# Recognition of the chaperone SpaK by an antibody Fv

The target was SpaK, a type III secretion system chaperone from Pararobbsia, possibly represented here by a single domain.

Target sequence: MHVDVVALLEEGLRMVGRESLISPGLEAHSTIALDFNDSASIMIDQIDGDIWFSATLEITDERWESAALAILECVSEQSEYIASRAPSIFKRPGLVDLYALVSENFLGDAEAFLSALEGFQARVHQLFEVIA

Starting heavy (HC) and light (LC) variable domains: VH: DVQLQESGPSLVKPSQTLSLTCSVTGDSIKSKLLSWIRKFPGNRLEYMGYVLSIHSEFYNPSLKSRISITRDTSKNQYYLDLNSVTTEDTATYYCANLPRAYWGQGTLVTVSA VL: DIVLTQSPATLSVTPGNSVSLSCRASQSVSDSLHWYQQKSHESPRLLIKYASQSLSGIPSRFSGSGSGTDFTLSINSVETEDFGMYFCQQRYEENFTFGGGTKLEIK

Modelled complex:
């Protein structure tokens, strides 16, 4: 199934009075990047009909080890907008990726989609705080 | 068939906190945007604020630290708290989901000594 | 805050005639301008969204036009149930301000 992610995003931003943030040249891409206020960029991808949210954060190996329990507690919390209930985390040299498959229940209208996106942004911010 | 209904005291004394409840039936309030709007005597409408989630909210700057909009999804209710009221806060208060065009019936709150 | 100025403040009309109500914004609101009707002792009723988009259940005699700063609500062949207050609201940016209203009354 094809989801018009750009339309969902634009409609959602208009509902919360952030229409002025819509770039005139916002185009359909394989990846959409969003910069929420004081948070890391959120990436939105549509892959084989699935909608994924992701973010990448910088972290030293030393901090990864010292914050491991706190990181696990952060990513183990469940959210209804995530199809698998909790996000996936991938460690790379100097980086950590957070991924969430968006539940179909949150792709049916712009209110639901925006709430899912802001929920993911809050999780990313929470992770950022944990690893700082 | 979604319905919104405001409830709370009709009379509040100056300096007290005005507390209202918006009860929603016919749909879950999860992932729904809710606004509070008030109408003063003389037919002037004022937007008070909205809540969508714990991380997505707005309050009218003229109300600043006096206003709080919260929700309880287990009770399917939203709440408005307005602190330190004066007679100028006398108005009819509405809860509304503006994107879906649902409004409560409104509740008149009078602030009087 | 974006100020919305509605004119006229009061509009007297004989049923069957057509009218236009004006809403002017202090800065561009693109097409994020919505029109409401409010009769005595009732909640506001959305008539037109996004300047010109019609809604299910609203009589076709209501139509909207404009963009940017100048907006118009048109009512063709006013009916007796149309009398009451009319408000515009912008939702282009927070604070989602309302206009001062136009009272539509029988001539």
């Amino acid at each position: 199934m094809h989801v018009d992610v750009v339309a969902l995003l634009e409609e959602g931003l208009r509902m919360v009075g952030r229409e002025s943030l819509i770039s005139p040249g916002l185009e359909a891409h394989s990846t959409i990047a969003l910069d929420f206020n004081d948070s890391a960029s959120i990436m939105i991808d549509q892959i084989d009909g699935d909608i994924w949210f992701s973010a990448t954060l910088e972290i030293t190996d030393e901090r990864w080890e010292s914050a491991a329990l706190a990181i696990l507690e952060c990513v183990s919390e469940q959210s209804e907008y995530i199809a698998s209930r909790a996000p996936s985390i991938f460690k790379r040299p100097g980086l950590v990726d957070l991924y969430a498959l968006v539940s179909e229940n949150f792709l049916g209208d712009a209110e639901a989609f925006l709430s899912a996106l802001e929920g993911f942004q809050a999780r990313v911010h929470q992770l950022f705080e944990v690893i700082a | 068939d979604v319905q919104l209904q405001e409830s709370g005291p009709s009379l509040v004394k100056p300096s007290q906190t005005l507390s209202l409840t918006c009860s929603v039936t016919g749909d879950s309030i999860k992932s729904k945007l809710l606004s509070w709007i008030r109408k003063f005597p003389g037919n002037r409408l004022e937007y008070m604020g909205y809540v969508l989630s714990i991380h997505s909210e707005f309050y009218n700057p003229s109300l600043k630290s006096r206003i709080s909009i919260t929700r309880d999804t287990s009770k399917n209710q939203y709440y408005l708290d307005l602190n330190s009221v004066t007679t100028e806060d006398t108005a009819t208060y509405y809860c509304a989901n503006l994107p879906r065009a649902y409004w409560g019936q409104g509740t008149l709150v009078t602030v009087s000594a | 805050d974006i100020v919305l100025t509605q004119s006229p403040a009061t509009l007297s009309v004989t049923p069957g005639n057509s009218v236009s109500l004006s809403c002017r914004a202090s800065q561009s609101v693109s097409d994020s301008l919505h029109w409401y009707q409010q009769k005595s002792h009732e909640s506001p009723r959305l008539l037109i969204k996004y300047a010109s988009q019609s809604l299910s259940g609203i009589p076709s005699r209501f139509s909207g036009s404009g963009s940017g700063t100048d907006f118009t609500l048109s009512i063709n062949s006013v009916e007796t149930e149309d009398f009451g207050m009319y408000f515009c609201q912008q939702r282009y940016e927070e604070n989602f301000t309302f206009g001062g209203g136009t009272k539509l009354e029988i001539k």

The site spanned the mostly helical stretch from R14 to S20, the helical surface from E111 to A122, and loop residues including E80, F106 and D109. Numbering ran sequentially along each chain, without an antibody numbering scheme.

All structures and binding effects were computed, not measured. Each mutant was compared with the baseline, the best design up to that point, which was initially the starting Fv.

## The first and second CDRs of both chains

The first mutant combined L to E at HC position 33 with D to G at LC position 31. HC L33 had hydrogen-bonded through its backbone to target E111, while LC D31 had formed a salt bridge with target R14, close to the like charge of E19. With these swaps in place, predicted engagement was far worse than the baseline's. No reliable complex emerged. Placing an acid near E111 and removing the partner of R14 were both plausible costs.

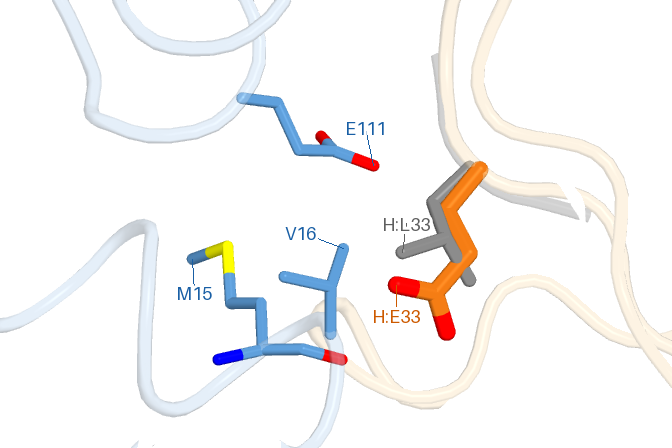
L to E at HC position 33, overlaid on the baseline pose near target M15, V16 and E111, with the old side chain gray, the new one orange and target residues blue. Here and below, any dashes link polar atoms that lie close in one sampled model; the description keeps to bonds found in a majority of the models.

Another mutant paired L to I at HC position 33, the backbone partner of E111, with E to Y at LC position 94, which had grazed target V16 and G17. The modelled interaction was greatly weakened, and its geometry was uncertain. Isoleucine was the milder change, so a bulky ring at LC 94 seemed the likelier difficulty.

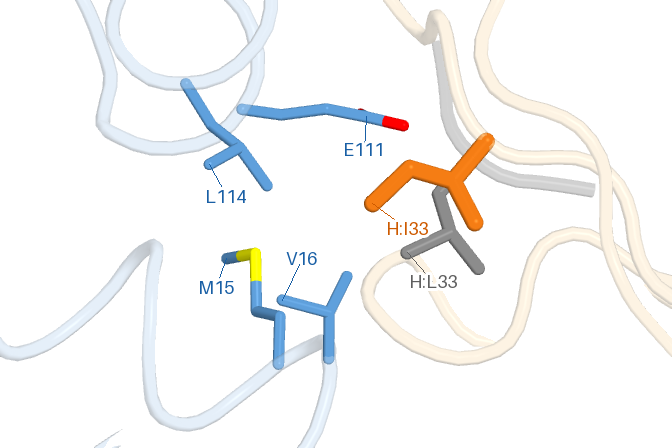
L to I at HC position 33, with target M15, V16, E111 and L114.

Next came Y to F at HC position 50 and Y to W at LC position 50. These tyrosines had rested against target V16 and R14, respectively. Once the swaps were introduced, the Fv became a much weaker predicted binder, with no dependable pose. Both positions stayed aromatic, suggesting that a hydroxyl or an exact ring shape mattered in at least one.

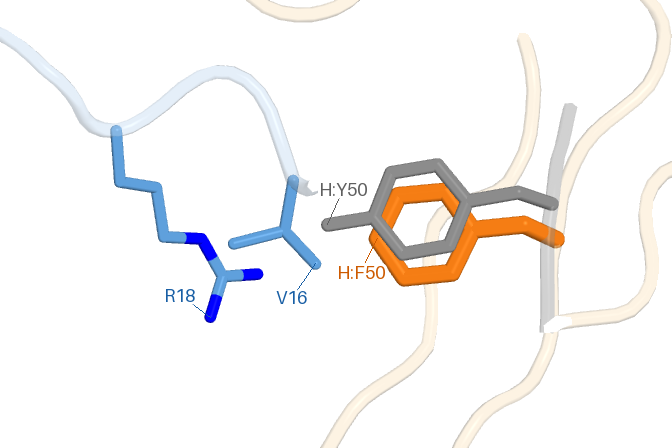
Y to F at HC position 50, with target V16 and R18.

L to S at HC position 52 was tested with S to Q at LC position 32. The leucine had lain against target L114 and S115, and the serine had hydrogen-bonded to R14 and E19. The pair left the Fv a far weaker binder in the prediction, without a settled position on SpaK. Serine may have left L114 uncovered, or glutamine may have been too long for the polar bonds it inherited.

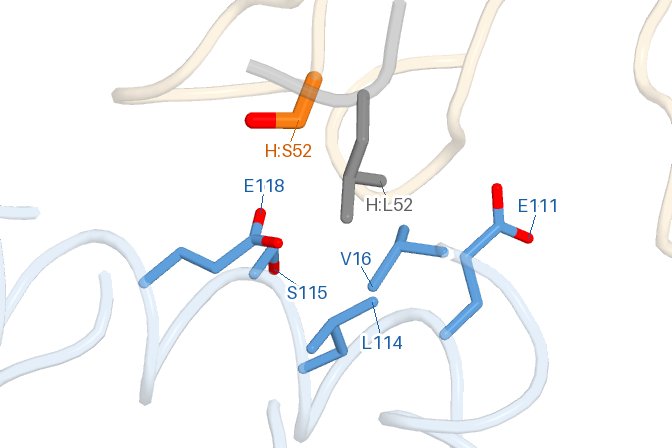
L to S at HC position 52, with target V16, E111, L114, S115 and E118.

## The surroundings of E111 and G17

L to I at HC position 33 was then combined with P to A at HC position 99. The leucine's backbone had bonded to target E111, and the proline had touched M15. The computed binding verdict was steady, and the baseline stayed. HC I33 kept the backbone bond and added packing against M15 and E111, HC A99 still met M15, and HC L52 gained contact with E118. These extra contacts brought no evident net benefit, but isoleucine could clearly be accommodated.

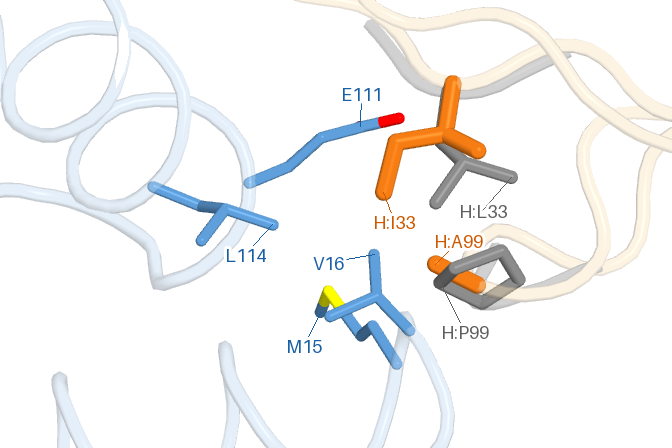
L to I at HC position 33 and P to A at HC position 99, with target M15, V16, E111 and L114.

A single swap, N to S at HC position 97, replaced a hydrogen-bond partner of target E111. With serine in place, SpaK was predicted to be engaged far less well than by the baseline. The model found no convincing arrangement. The shorter side chain probably could not reach the carboxylate as the amide had.

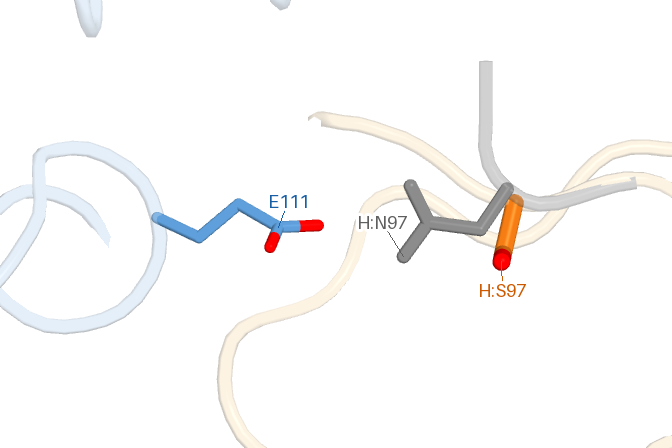
N to S at HC position 97, overlaid on the baseline pose beside target E111.

K to N at HC position 32 accompanied E to H at LC position 94. The lysine had only brushed target E111, and the glutamate V16 and G17. In this mutant the computed interaction was severely weakened, leaving no trustworthy pose. Such faint contacts did not explain the loss, although it could have reflected a missing positive charge near E111 or, again, a ring at LC 94.

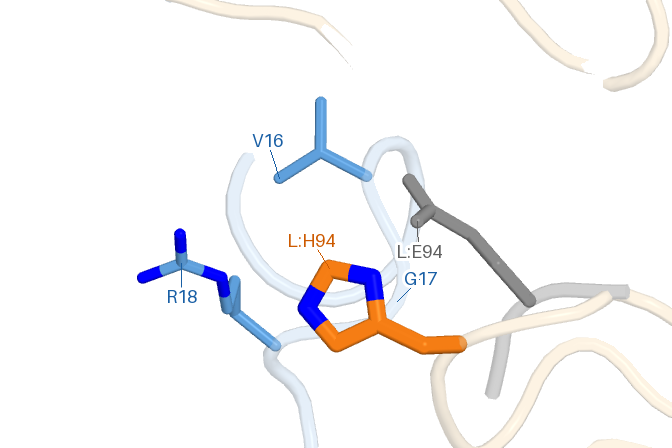
E to H at LC position 94, with target V16, G17 and R18.

## The acidic residues D109, E111 and E19

R to V at HC position 100 was paired with S to R at LC position 30. The original arginine had formed salt bridges with target D109 and E111, whereas the serine had scarcely reached E19. Once both were introduced, the Fv became a far weaker binder in the model, and its placement was unresolved. Valine could not compensate the neighboring carboxylates, a plausible cause of the loss.

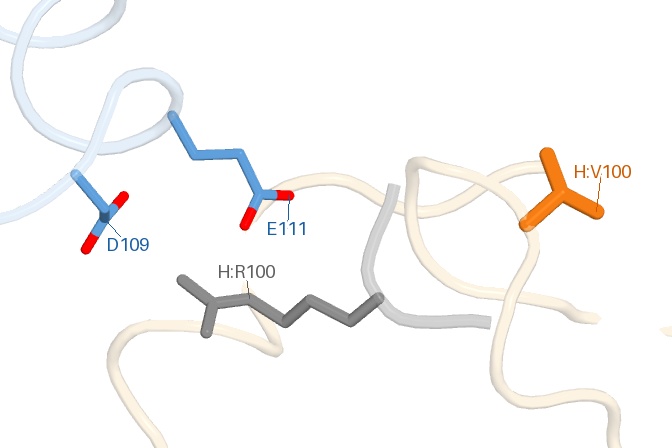
R to V at HC position 100, overlaid on the baseline pose beside target D109 and E111.

In the third LC loop, Y to H at position 92 came with E to H at position 93. The tyrosine had leaned on target E19, and the glutamate had skimmed G17. These swaps left a much weaker predicted binder, with no credible complex. The smaller ring may have covered E19 poorly, though the altered charge at LC 93 could also have contributed.

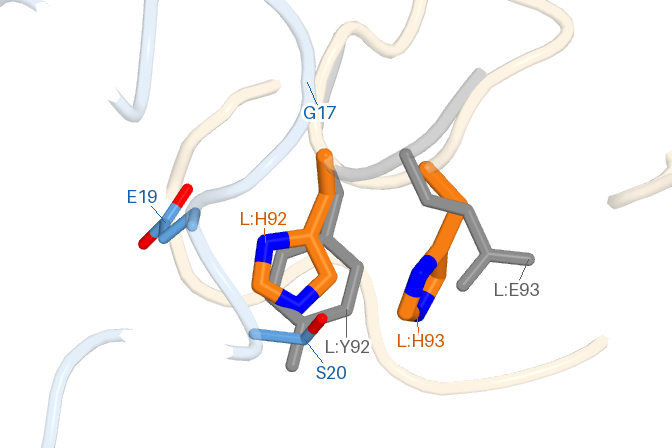
Y to H at LC position 92 and E to H at LC position 93, overlaid on the baseline pose near target G17, E19 and S20.

S to R at LC position 30, at the fringe of target E19, was then tested alone. The predicted binding verdict improved, and this mutant became the baseline. LC R30 formed a salt bridge with E19, apparently supplying the reach and charge that serine lacked. This also implicated the valine at HC 100 in the earlier paired loss.

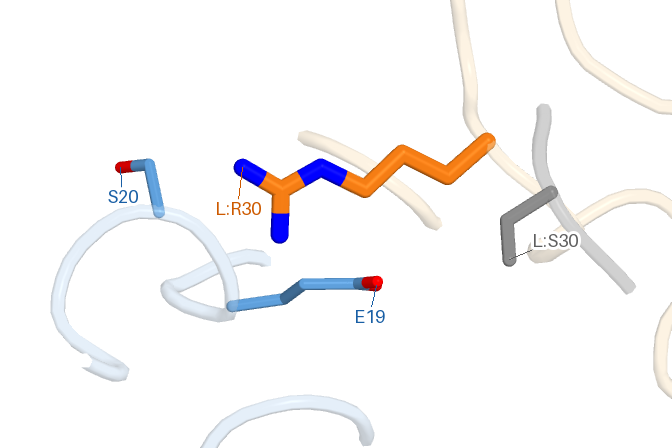
S to R at LC position 30, with target E19 and S20.

## The helical faces and the loops against them

S to N at HC position 56 was combined with D to F at LC position 31. The serine had sat against target E118, and the aspartate had paired with R14. With these swaps in place, modelled engagement fell far below the baseline's, and no pose could be trusted. As with glycine at LC 31, the salt bridge to R14 was no longer possible, although crowding at E118 offered another explanation.

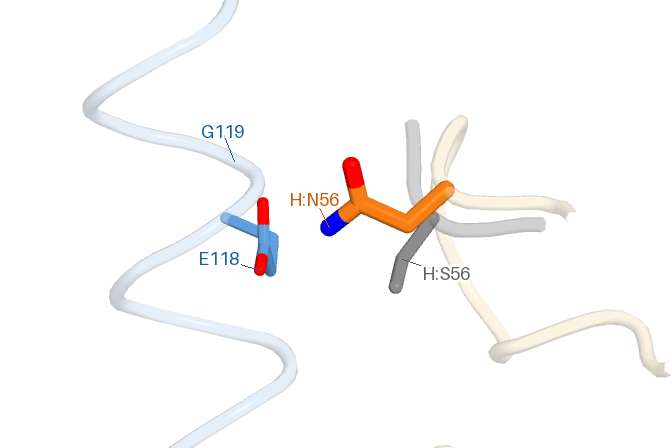
S to N at HC position 56, overlaid on the baseline pose near target E118 and G119.

L to I at HC position 33, whose backbone held target E111, returned alongside E to D at LC position 94, at the edge of V16 and G17. In this mutant the predicted interaction was preserved, and the baseline was unchanged. HC I33 again met M15 and E111 and kept its backbone bond, while LC D94 remained peripheral. HC K32 gained contact with E111, but HC S31 lost contact with A112. LC 94 thus seemed to accept a shorter acid more readily than a ring.

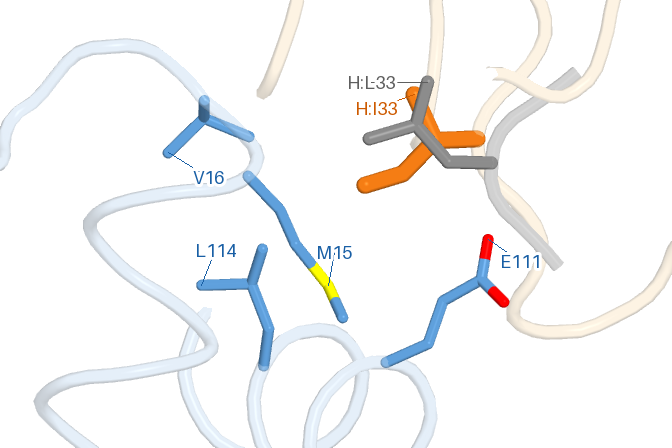
L to I at HC position 33, with target M15, V16, E111 and L114.

S to N at HC position 31 was tried with L to I at HC position 33. The serine had touched target A112, and the leucine had made its backbone bond to E111. Once these were introduced, the Fv became a tighter predicted binder, and both swaps entered the baseline. HC N31 lay against F106 and S115 and hydrogen-bonded to S115, while HC I33 repeated its earlier contacts. Because the isoleucine had appeared in neutral mutants, the longer reach of asparagine was the likelier source of the gain, though it was never tested alone.

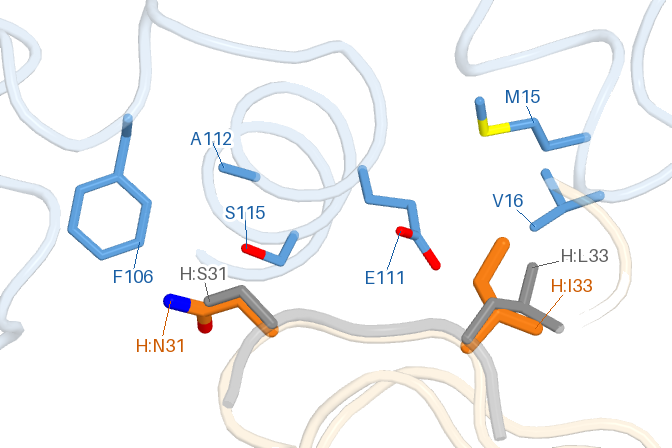
S to N at HC position 31 and L to I at HC position 33, with target M15, V16, F106, E111, A112 and S115.

L to W at HC position 34 was paired with R to G at LC position 91. The leucine had made no persistent contact with SpaK, and the arginine had only grazed target R14 and G17. The pair left the Fv a stronger binder in the prediction and was kept. Neither new residue added a direct contact. Instead, HC I33 reached V16, HC P99 reached E111, and LC E94 formed a hydrogen bond with G17, backbone to backbone. The loops may have settled differently, or removing a positive charge near R14 may have helped.

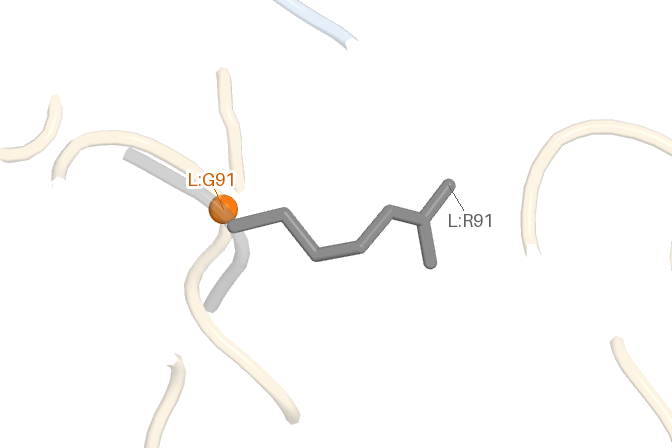
R to G at LC position 91, with no target residue close enough to be drawn.

## The assembled interface

This last baseline was the best design, with a confidently modelled interface and predicted binding far better than at the start. It carried HC N31, I33 and W34, and LC R30 and G91.

Final sequences: VH: DVQLQESGPSLVKPSQTLSLTCSVTGDSIKNKIWSWIRKFPGNRLEYMGYVLSIHSEFYNPSLKSRISITRDTSKNQYYLDLNSVTTEDTATYYCANLPRAYWGQGTLVTVSA VL: DIVLTQSPATLSVTPGNSVSLSCRASQSVRDSLHWYQQKSHESPRLLIKYASQSLSGIPSRFSGSGSGTDFTLSINSVETEDFGMYFCQQGYEENFTFGGGTKLEIK

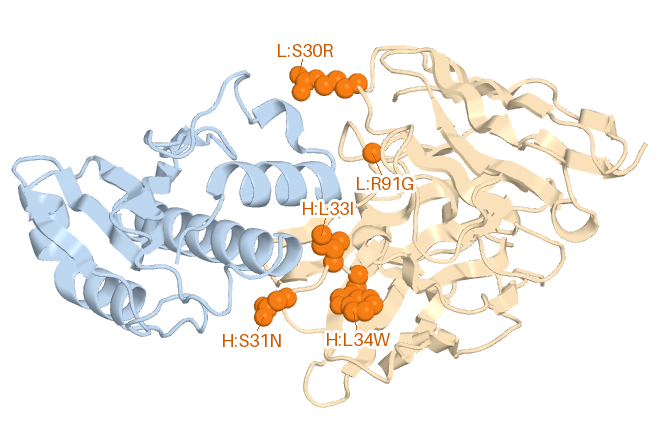
The final complex, with the target pale blue, the binder pale orange and side chains that differ from the start as orange spheres.

The predictions favored a binder that answered SpaK's charges precisely. Target E111 was held by the amide of HC N97, the backbone of HC 33 and the long cation of HC R100, which also served D109. Target E19 favored arginine at LC 30, E80 paired with HC K30, and R14 was met by the acid LC D31 and the small hydroxyl of LC S32.

Around these pairs, the favored design placed nonpolar or aromatic side chains at HC 33, 50 and 99 and LC 96 over target M15 and V16, and leucine at HC 52 against L114. It had tyrosines at LC 50 and 92, an amide at HC 31 by F106 and S115, and serine at HC 56 by E118. Tryptophan at HC 34 and glycine at LC 91 were favored as a pair.

The predictions argued most directly against shortening HC N97 to serine or replacing HC R100 with valine. With less certainty, because the swaps came in pairs, they also discouraged an acid at HC 33, loss of the acid at LC 31, rings at LC 94 and changes to the contacting tyrosines.